Engineer: The target is a bacterial ABM domain-containing protein: MSGVTLTGTLTCATTGEAALVRRLLPAHIAASRAEPGCLRFDVTPRACGRVWDVSEEFTCADAFDAHQRRTQASLWGSATAHITRAFTRSEGPAG

The starting nanobody, numbered sequentially along its chain, is: QVQLQESGGGLVQAGGSLRLSCAASGTTSRIYATGWYRQAPGKERELVASILSSGRTLYADSVKGRFTISRDNAKNTVYLQMNSLKPEDTAVYYCAVGKYPPGNSYSLKRYWGQGTQVTVSS

Here is the predicted structure of the unmutated complex.
Amino acid sequence: MSGVTLTGTLTCATTGEAALVRRLLPAHIAASRAEPGCLRFDVTPRACGRVWDVSEEFTCADAFDAHQRRTQASLWGSATAHITRAFTRSEGPAG
Amino acid sequence: QVQLQESGGGLVQAGGSLRLSCAASGTTSRIYATGWYRQAPGKERELVASILSSGRTLYADSVKGRFTISRDNAKNTVYLQMNSLKPEDTAVYYCAVGKYPPGNSYSLKRYWGQGTQVTVSS
């Protein structure tokens, strides 16, 4: 069974977008960490205040897919839908 | 690649209405979200309204009840109907789309139009 790791950046184009991310991110992190199969979910701001480093790990592809569906349906997903995301997915032993 | 063409801007008196259009052409597959942003002189660009592929909409508090975003899938066009316009709505309005890259449903690239000027006089 292969775990799923997702890493990359979320990049805001404006301070308004950054403020929205800061406002909604705590609830999104808490909900993600509570999901079955979530091993790690870290979203950390860079010093510039407009970019967040994202590091997620899930036990399997099904857990990751469930996370993606919940996220797209959430307030976080709709409110941040336009924000640029550059992510890389990799698979490996669940850790 | 996707190209966005905004239209419908202009000069209008306070209380008036305008309808902005954002026509998408080129590679229009995998568009997840389309939004309207605006940038007033001396200010940063801010989101005004967005519509997701699901049909869900979101509005900035400053325009709720006055602006309506809608989509015509047959024309690959998203509209912003702006009613009860105020001088503070004066700005360049930009259309933006978020697209999934090929083979990557967890990333999102954003593409911008060139903008259309809206000027609301008192």

Analyst: All structures and binding changes here are computed predictions, not measurements.

Engineer: What happens with Y100F, S107A and L108V in the binder's CDR3?

Analyst: Computed binding goes down. F100 lacks the hydroxyl that bonded to target Q72, A107 loses a hydrogen bond to the backbone of target F87, and the shorter V108 no longer rests against target H82. Any of these losses could contribute, and the starting design stays.

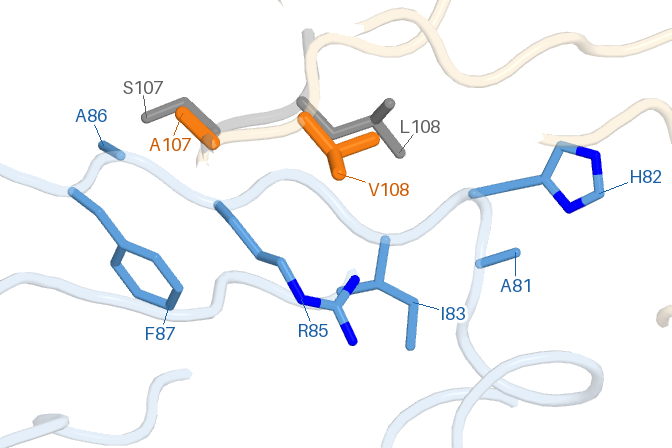
L108V and S107A near target H82, R85 and F87, with old side chains gray, new ones orange and target residues blue. Only one of the repeated predictions is pictured each time, with dashes for its possible hydrogen bonds; some don't hold up in repeat predictions, and the text doesn't count them.

Engineer: And T28I in CDR1 with S105P in CDR3?

Analyst: The modelled interaction gets stronger, so both carry forward. Neither new residue touches the target steadily, but binder Y106 gains a hydrogen bond to target R89. Proline may stiffen the loop beside Y106, though its effect isn't separated from that of T28I.

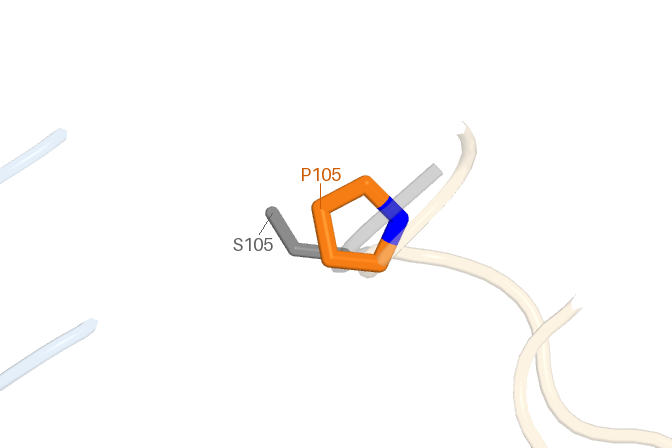
S105P, with no target residue close enough to draw.

Engineer: Next come L52F in CDR2, Y100L and L108R.

Analyst: They are predicted to impair binding and are dropped. F52 keeps contact with target A81 but loses S78, while position 100 is out of contact before and after. R108 bonds to the backbone of target A81, but gives up leucine's contact with H82 and brings a positive charge near R85. Binder A33 also leaves target H82, so poorer coverage of that histidine may matter.

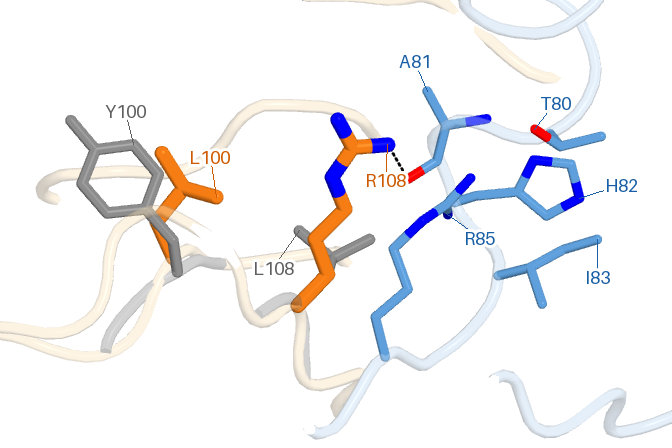
L108R and Y100L, with target A81, H82 and R85.

Engineer: What about L52F and L108R with S107I?

Analyst: Computed binding falls sharply, and the set is discarded. Isoleucine cannot make serine's side-chain bond to target F87, but the model finds no reliable docking arrangement, so the new contacts can't be read.

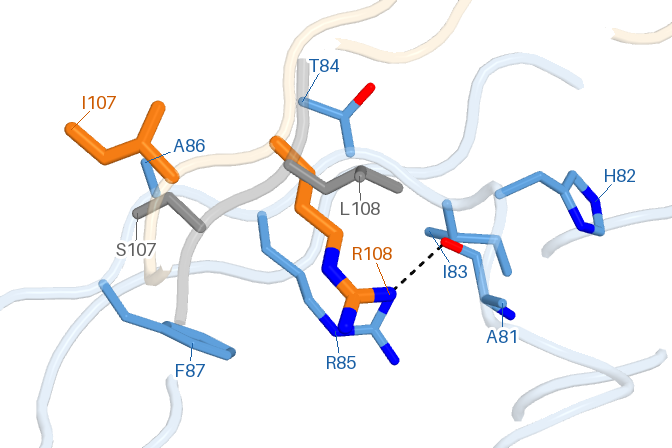
L108R and S107I near target H82, R85 and F87.

Engineer: How do T34K and G35K in CDR1 fare with Y106F?

Analyst: That variant is predicted to bind far more weakly, without a dependable placement, and isn't kept. Two long lysines replace small residues that skimmed target H82, and position 106 loses the hydroxyl available to target R89. Crowding or that loss could be responsible.

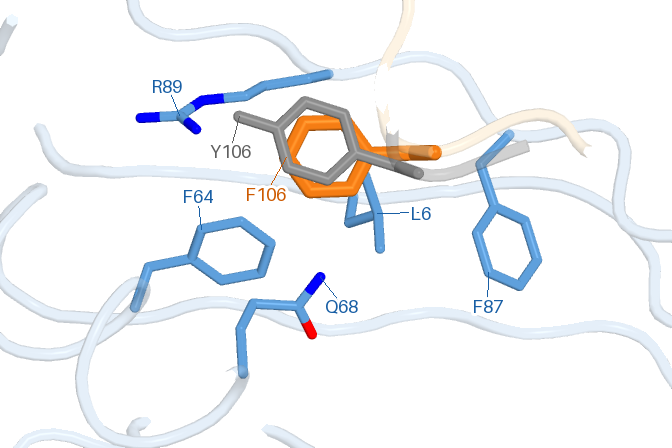
Y106F among target L6, F64, Q68, F87 and R89.

Engineer: Suppose S107I and L108R come with G98T in CDR3.

Analyst: This outperforms in silico and becomes the best design so far. T98 lies against target H82, where glycine made no steady contact. R108 bonds to the backbone of target A81 and keeps the main-chain pairing with R85, despite their like charges. I107 only grazes the target, while binder Y106 gains a main-chain bond with target F87 and N104 loses its bond there. Threonine plausibly replaces the H82 contact that L108 provided.

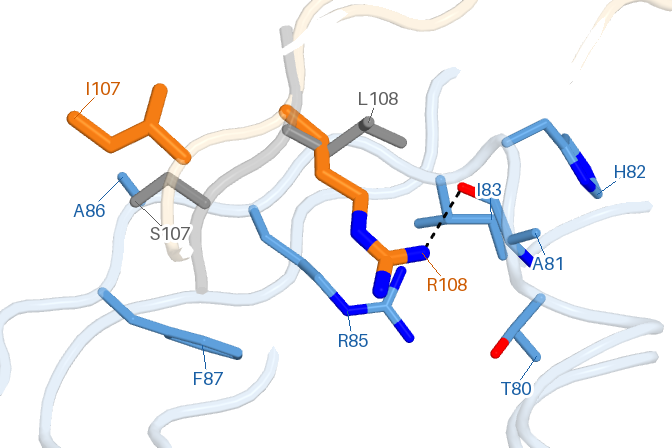
L108R and S107I beside target A81, H82, R85 and F87.

Engineer: What does L52F do alone?

Analyst: Computed binding is essentially unchanged, so leucine stays. The ring reaches target A81 as well as S78, and binder Y37 and S50 gain bonds to target H82, while R56 loses its packing on target S78. This variant differs from the fourth step's only by G98T, which suggests T98 matters greatly in this combination.

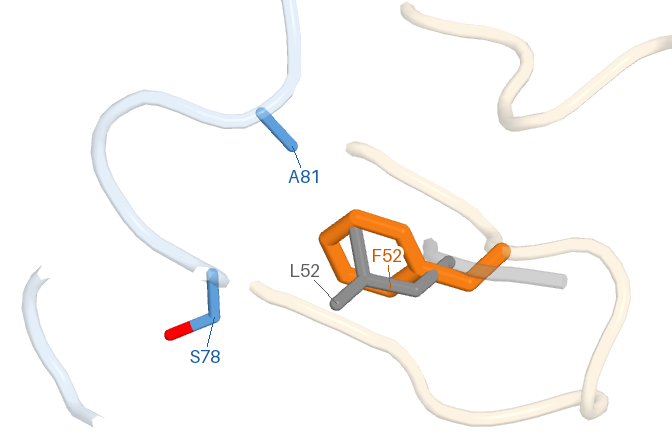
L52F beside target S78 and A81.

Engineer: And R108Q with R110K, both in CDR3?

Analyst: The modelled interaction gets much weaker, no convincing complex emerges, and both arginines stay. R110 formed a salt bridge with target E17, lay against H82 and bonded to its backbone. Lysine keeps the charge but perhaps cannot do all three, though losing R108 could also be the cause.

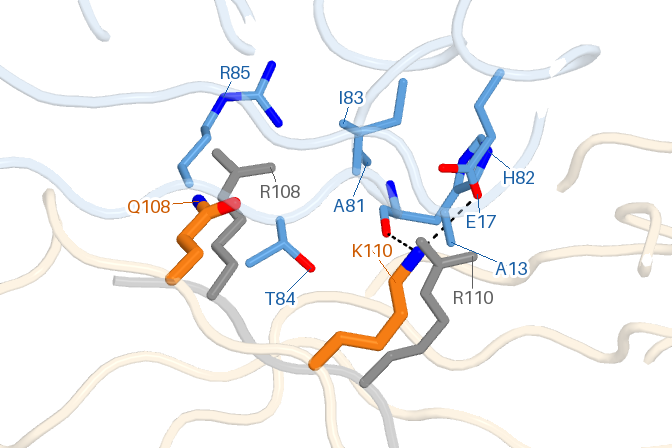
R108Q and R110K near target E17, A81, H82 and R85.

Engineer: What about R56K and L58I in CDR2, plus P101G in CDR3?

Analyst: They are predicted to improve binding, and all are kept. K56 and I58 still lean on target S78, though the bonds to the A73 and S74 backbone and the contact with A79 disappear. G101, like the proline, has no steady contact. Binder S50 now engages target H82, and N104 regains its bond to target F87. The binder may settle better, but no single change can take the credit.

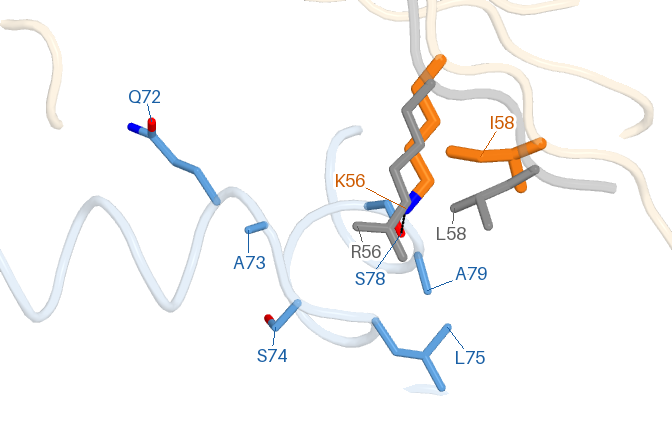
R56K and L58I near target A73, S74, S78 and A79.

Engineer: Now G35N, N104I and Y106F?

Analyst: Computed binding drops steeply, so none is retained. N35 merely brushes target H82, as glycine did, and I104 loses the bond to target F87. F106 still nestles against target L6, F64, F87 and R89, but without its hydrogen bonds to the last two. Greasy contact alone may not be enough here.

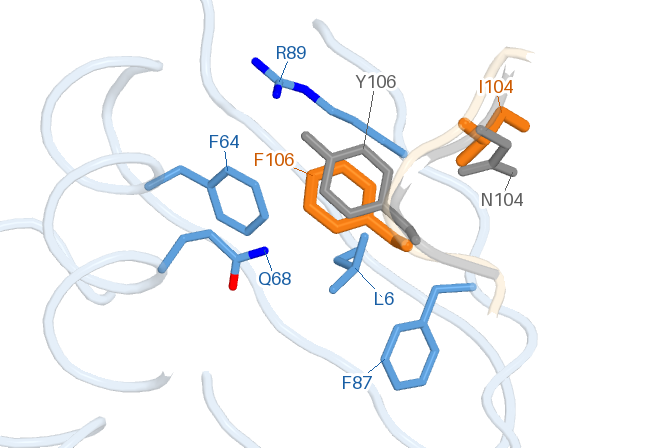
Y106F and N104I, with target L6, F64, F87 and R89.

Engineer: How about K56H, Y106L and I107L?

Analyst: The variant badly underperforms in silico and is set aside. H56 hardly reaches target S78. L106 keeps target L6 and F87 but loses F64, R89 and both hydrogen bonds. L107 gains packing on target A86, which apparently cannot compensate.

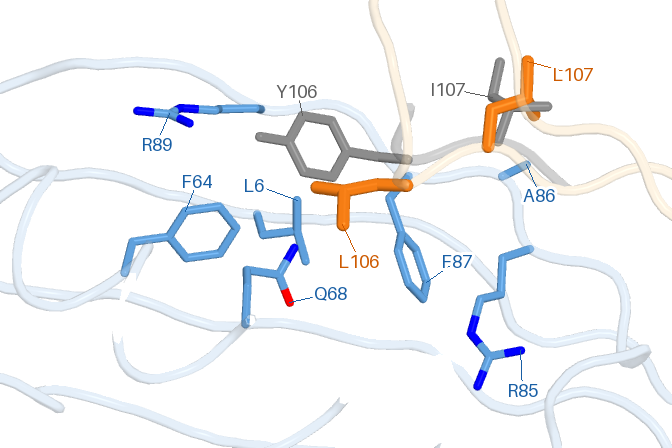
Y106L and I107L near target L6, F64, A86, F87 and R89.

Engineer: And S50Y in CDR2 by itself?

Analyst: It is predicted to bind more weakly, so serine stays. Tyrosine keeps the contacts with target H82 and adds bonds to the backbone of S78 and A79. However, binder N104 loses its bond to target F87, and T98 switches its bond to the backbone of target H82. The bulky ring may shift the binder, offsetting its own gains.

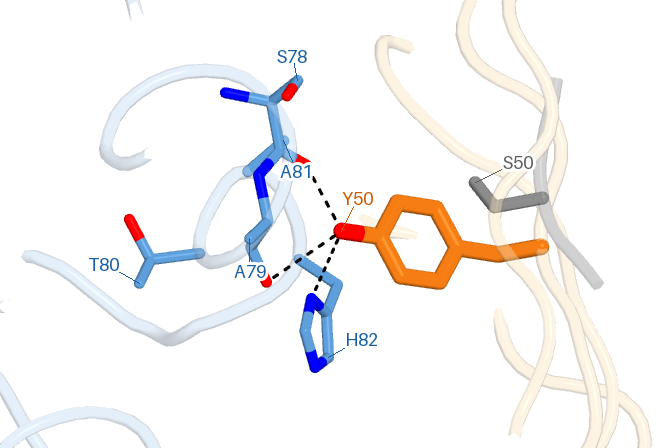
S50Y beside target S78, A79 and H82.

Engineer: What does Y106L do alongside I107V?

Analyst: Computed binding goes down a long way, and both are dropped. V107 grazes the same target strand as isoleucine did. L106 keeps its main-chain bond with target F87 but loses F64 and the bond to R89, and binder N104 lets go of target F87. The missing tyrosine seems the likelier cause.

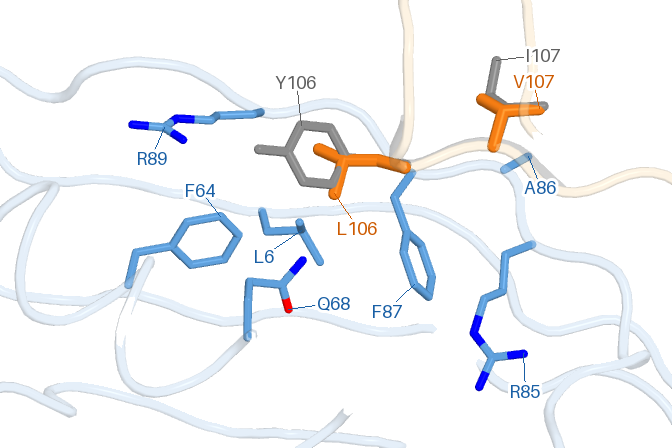
Y106L and I107V near target L6, F64, F87 and R89.

Engineer: Next, R108Q with R110Y.

Analyst: The pair is predicted to impair binding severely and isn't kept. No trustworthy arrangement is found. Tyrosine cannot form a salt bridge with target E17, but R108Q is shared with the eighth step, so neither arginine's role is isolated.

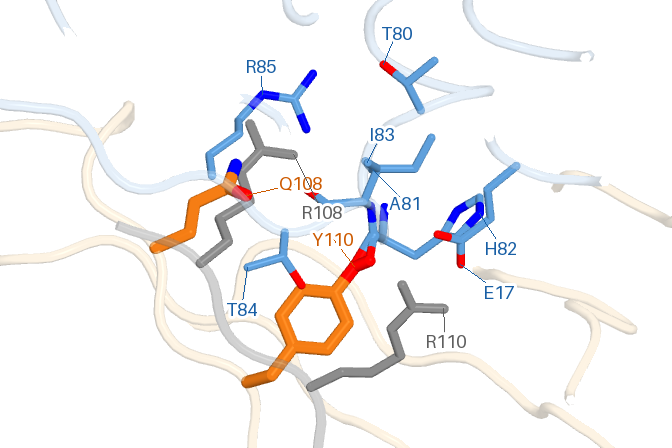
R110Y and R108Q near target E17, H82 and R85.

Engineer: What about T34V, S50A and N104Y?

Analyst: The modelled interaction weakens greatly, and the best design so far stands. Gone are the serine hydroxyl that bonded to target H82 and the asparagine that bonded to target F87, while T34 had only marginal contact. With the binder's position uncertain, the blame can't be divided.

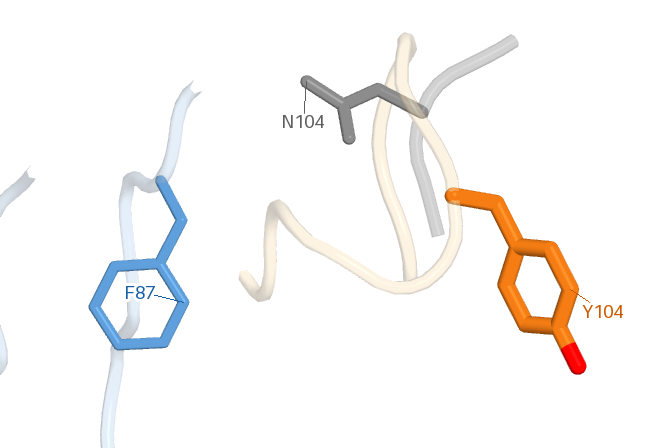
N104Y beside target F87.

Engineer: And reverting two positions, with T98G and R108L?

Analyst: Computed binding plunges, with no settled complex, so the reversion is discarded. It removes threonine's hold on target H82 and arginine's bond to target A81. Earlier designs docked with G98 and L108, so their suitability probably depends on the other changes made since.

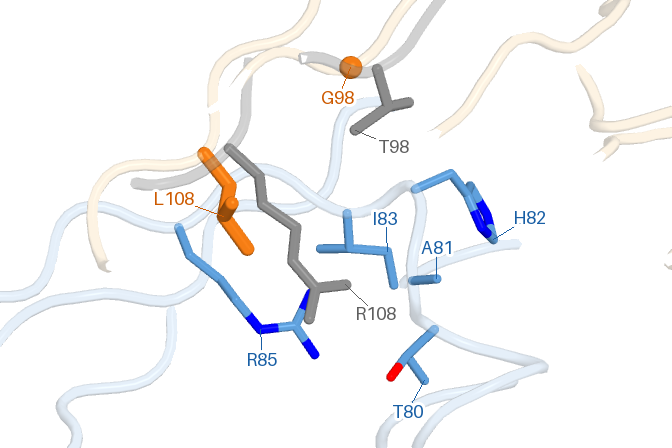
R108L and T98G near target A81, H82 and R85.

Engineer: How do T98S, Y106F and R110L fare?

Analyst: They underperform heavily in silico and are left out. S98 scarcely meets target H82, and F106 keeps its packing but loses the bond to target R89. L110 still touches target H82, without the backbone bond or the E17 salt bridge. Several polar anchors vanish together, and each loss may contribute.

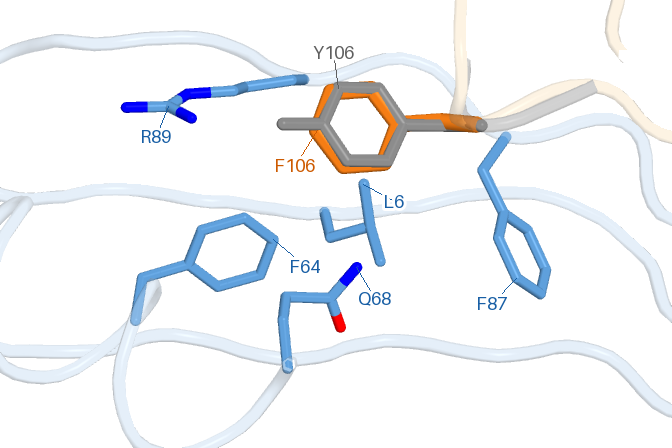
Y106F among target L6, F64, F87 and R89.

Engineer: What about Y100L alone?

Analyst: It is predicted to bind more tightly and is kept. Neither side chain touches the target steadily, and binder Y37 takes over from S50 in packing against target H82. The contacts don't explain the gain, which might come from the shape of CDR3.

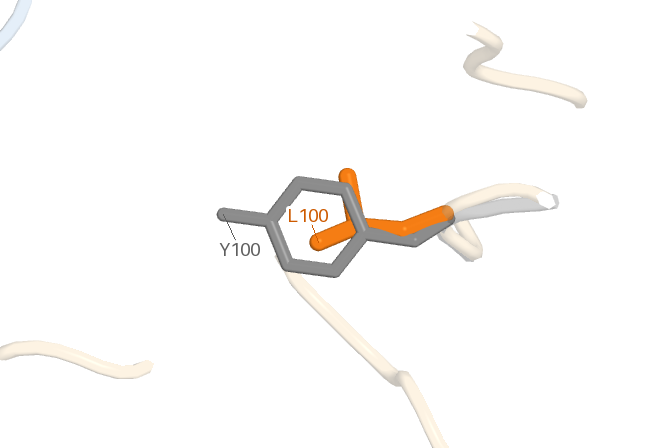
Y100L, with no target residue near enough to show.

Engineer: And Y32R in CDR1 with I107D and R108L?

Analyst: Computed binding goes down sharply, so none carries forward. R32 largely loses tyrosine's contact with target A81, and L108 loses the bond to that residue's backbone. D107 gains contact with target A86 and a bond to F87, and the like charge beside R85 is gone. Losing both holds on A81 may outweigh those gains.

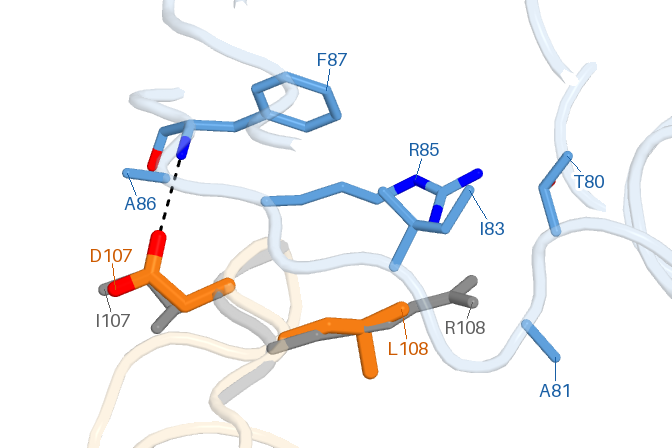
R108L and I107D near target A81, R85, A86 and F87.

Engineer: Which design comes out best overall?

Analyst: The one from the eighteenth step, carrying T28I, R56K, L58I, G98T, Y100L, P101G, S105P, S107I and L108R. It is predicted to bind far more tightly than the start, with a confidently modelled interface.

Its sequence is: QVQLQESGGGLVQAGGSLRLSCAASGTISRIYATGWYRQAPGKERELVASILSSGKTIYADSVKGRFTISRDNAKNTVYLQMNSLKPEDTAVYYCAVTKLGPGNPYIRKRYWGQGTQVTVSS

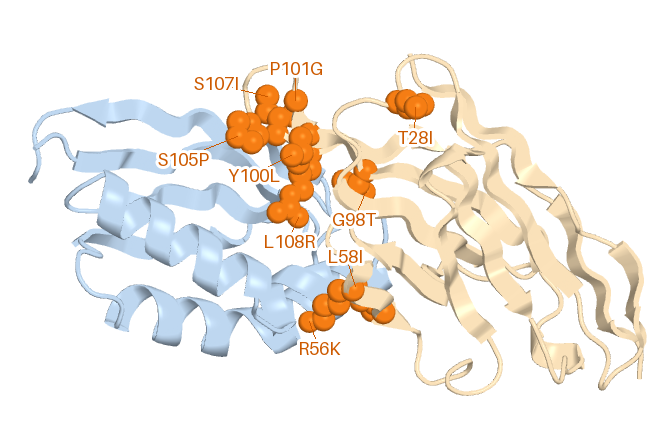
The whole final complex, with the target pale blue, the binder pale orange and side chains that differ from the start as orange spheres.

Engineer: So what does this target want from a binder?

Analyst: The predictions favor a CDR3 that pairs with the target's strand at R85 and F87, supported by binder N104. They favor tyrosine at 106, with its ring against target L6, F64 and F87 and its hydroxyl available to R89. Around target H82, they favor threonine at 98, a small serine at 50, and arginine at 110, which also reaches target E17. Binder Y32 and R108 hold target A81, while L52, K56 and I58 cover target S78. In the framework, Y37 meets target H82 and E44 contacts target T14 to G16.

The predictions argue against tyrosine at 50, and against pairing I107 and R108 with F52 while 98 is glycine. Every variant replacing Y106 or R110, or removing R108 once T98 was in place, does far worse in silico, though always alongside other changes. Extra contacts don't guarantee better computed binding, and a position away from the target, such as 100, can still improve it.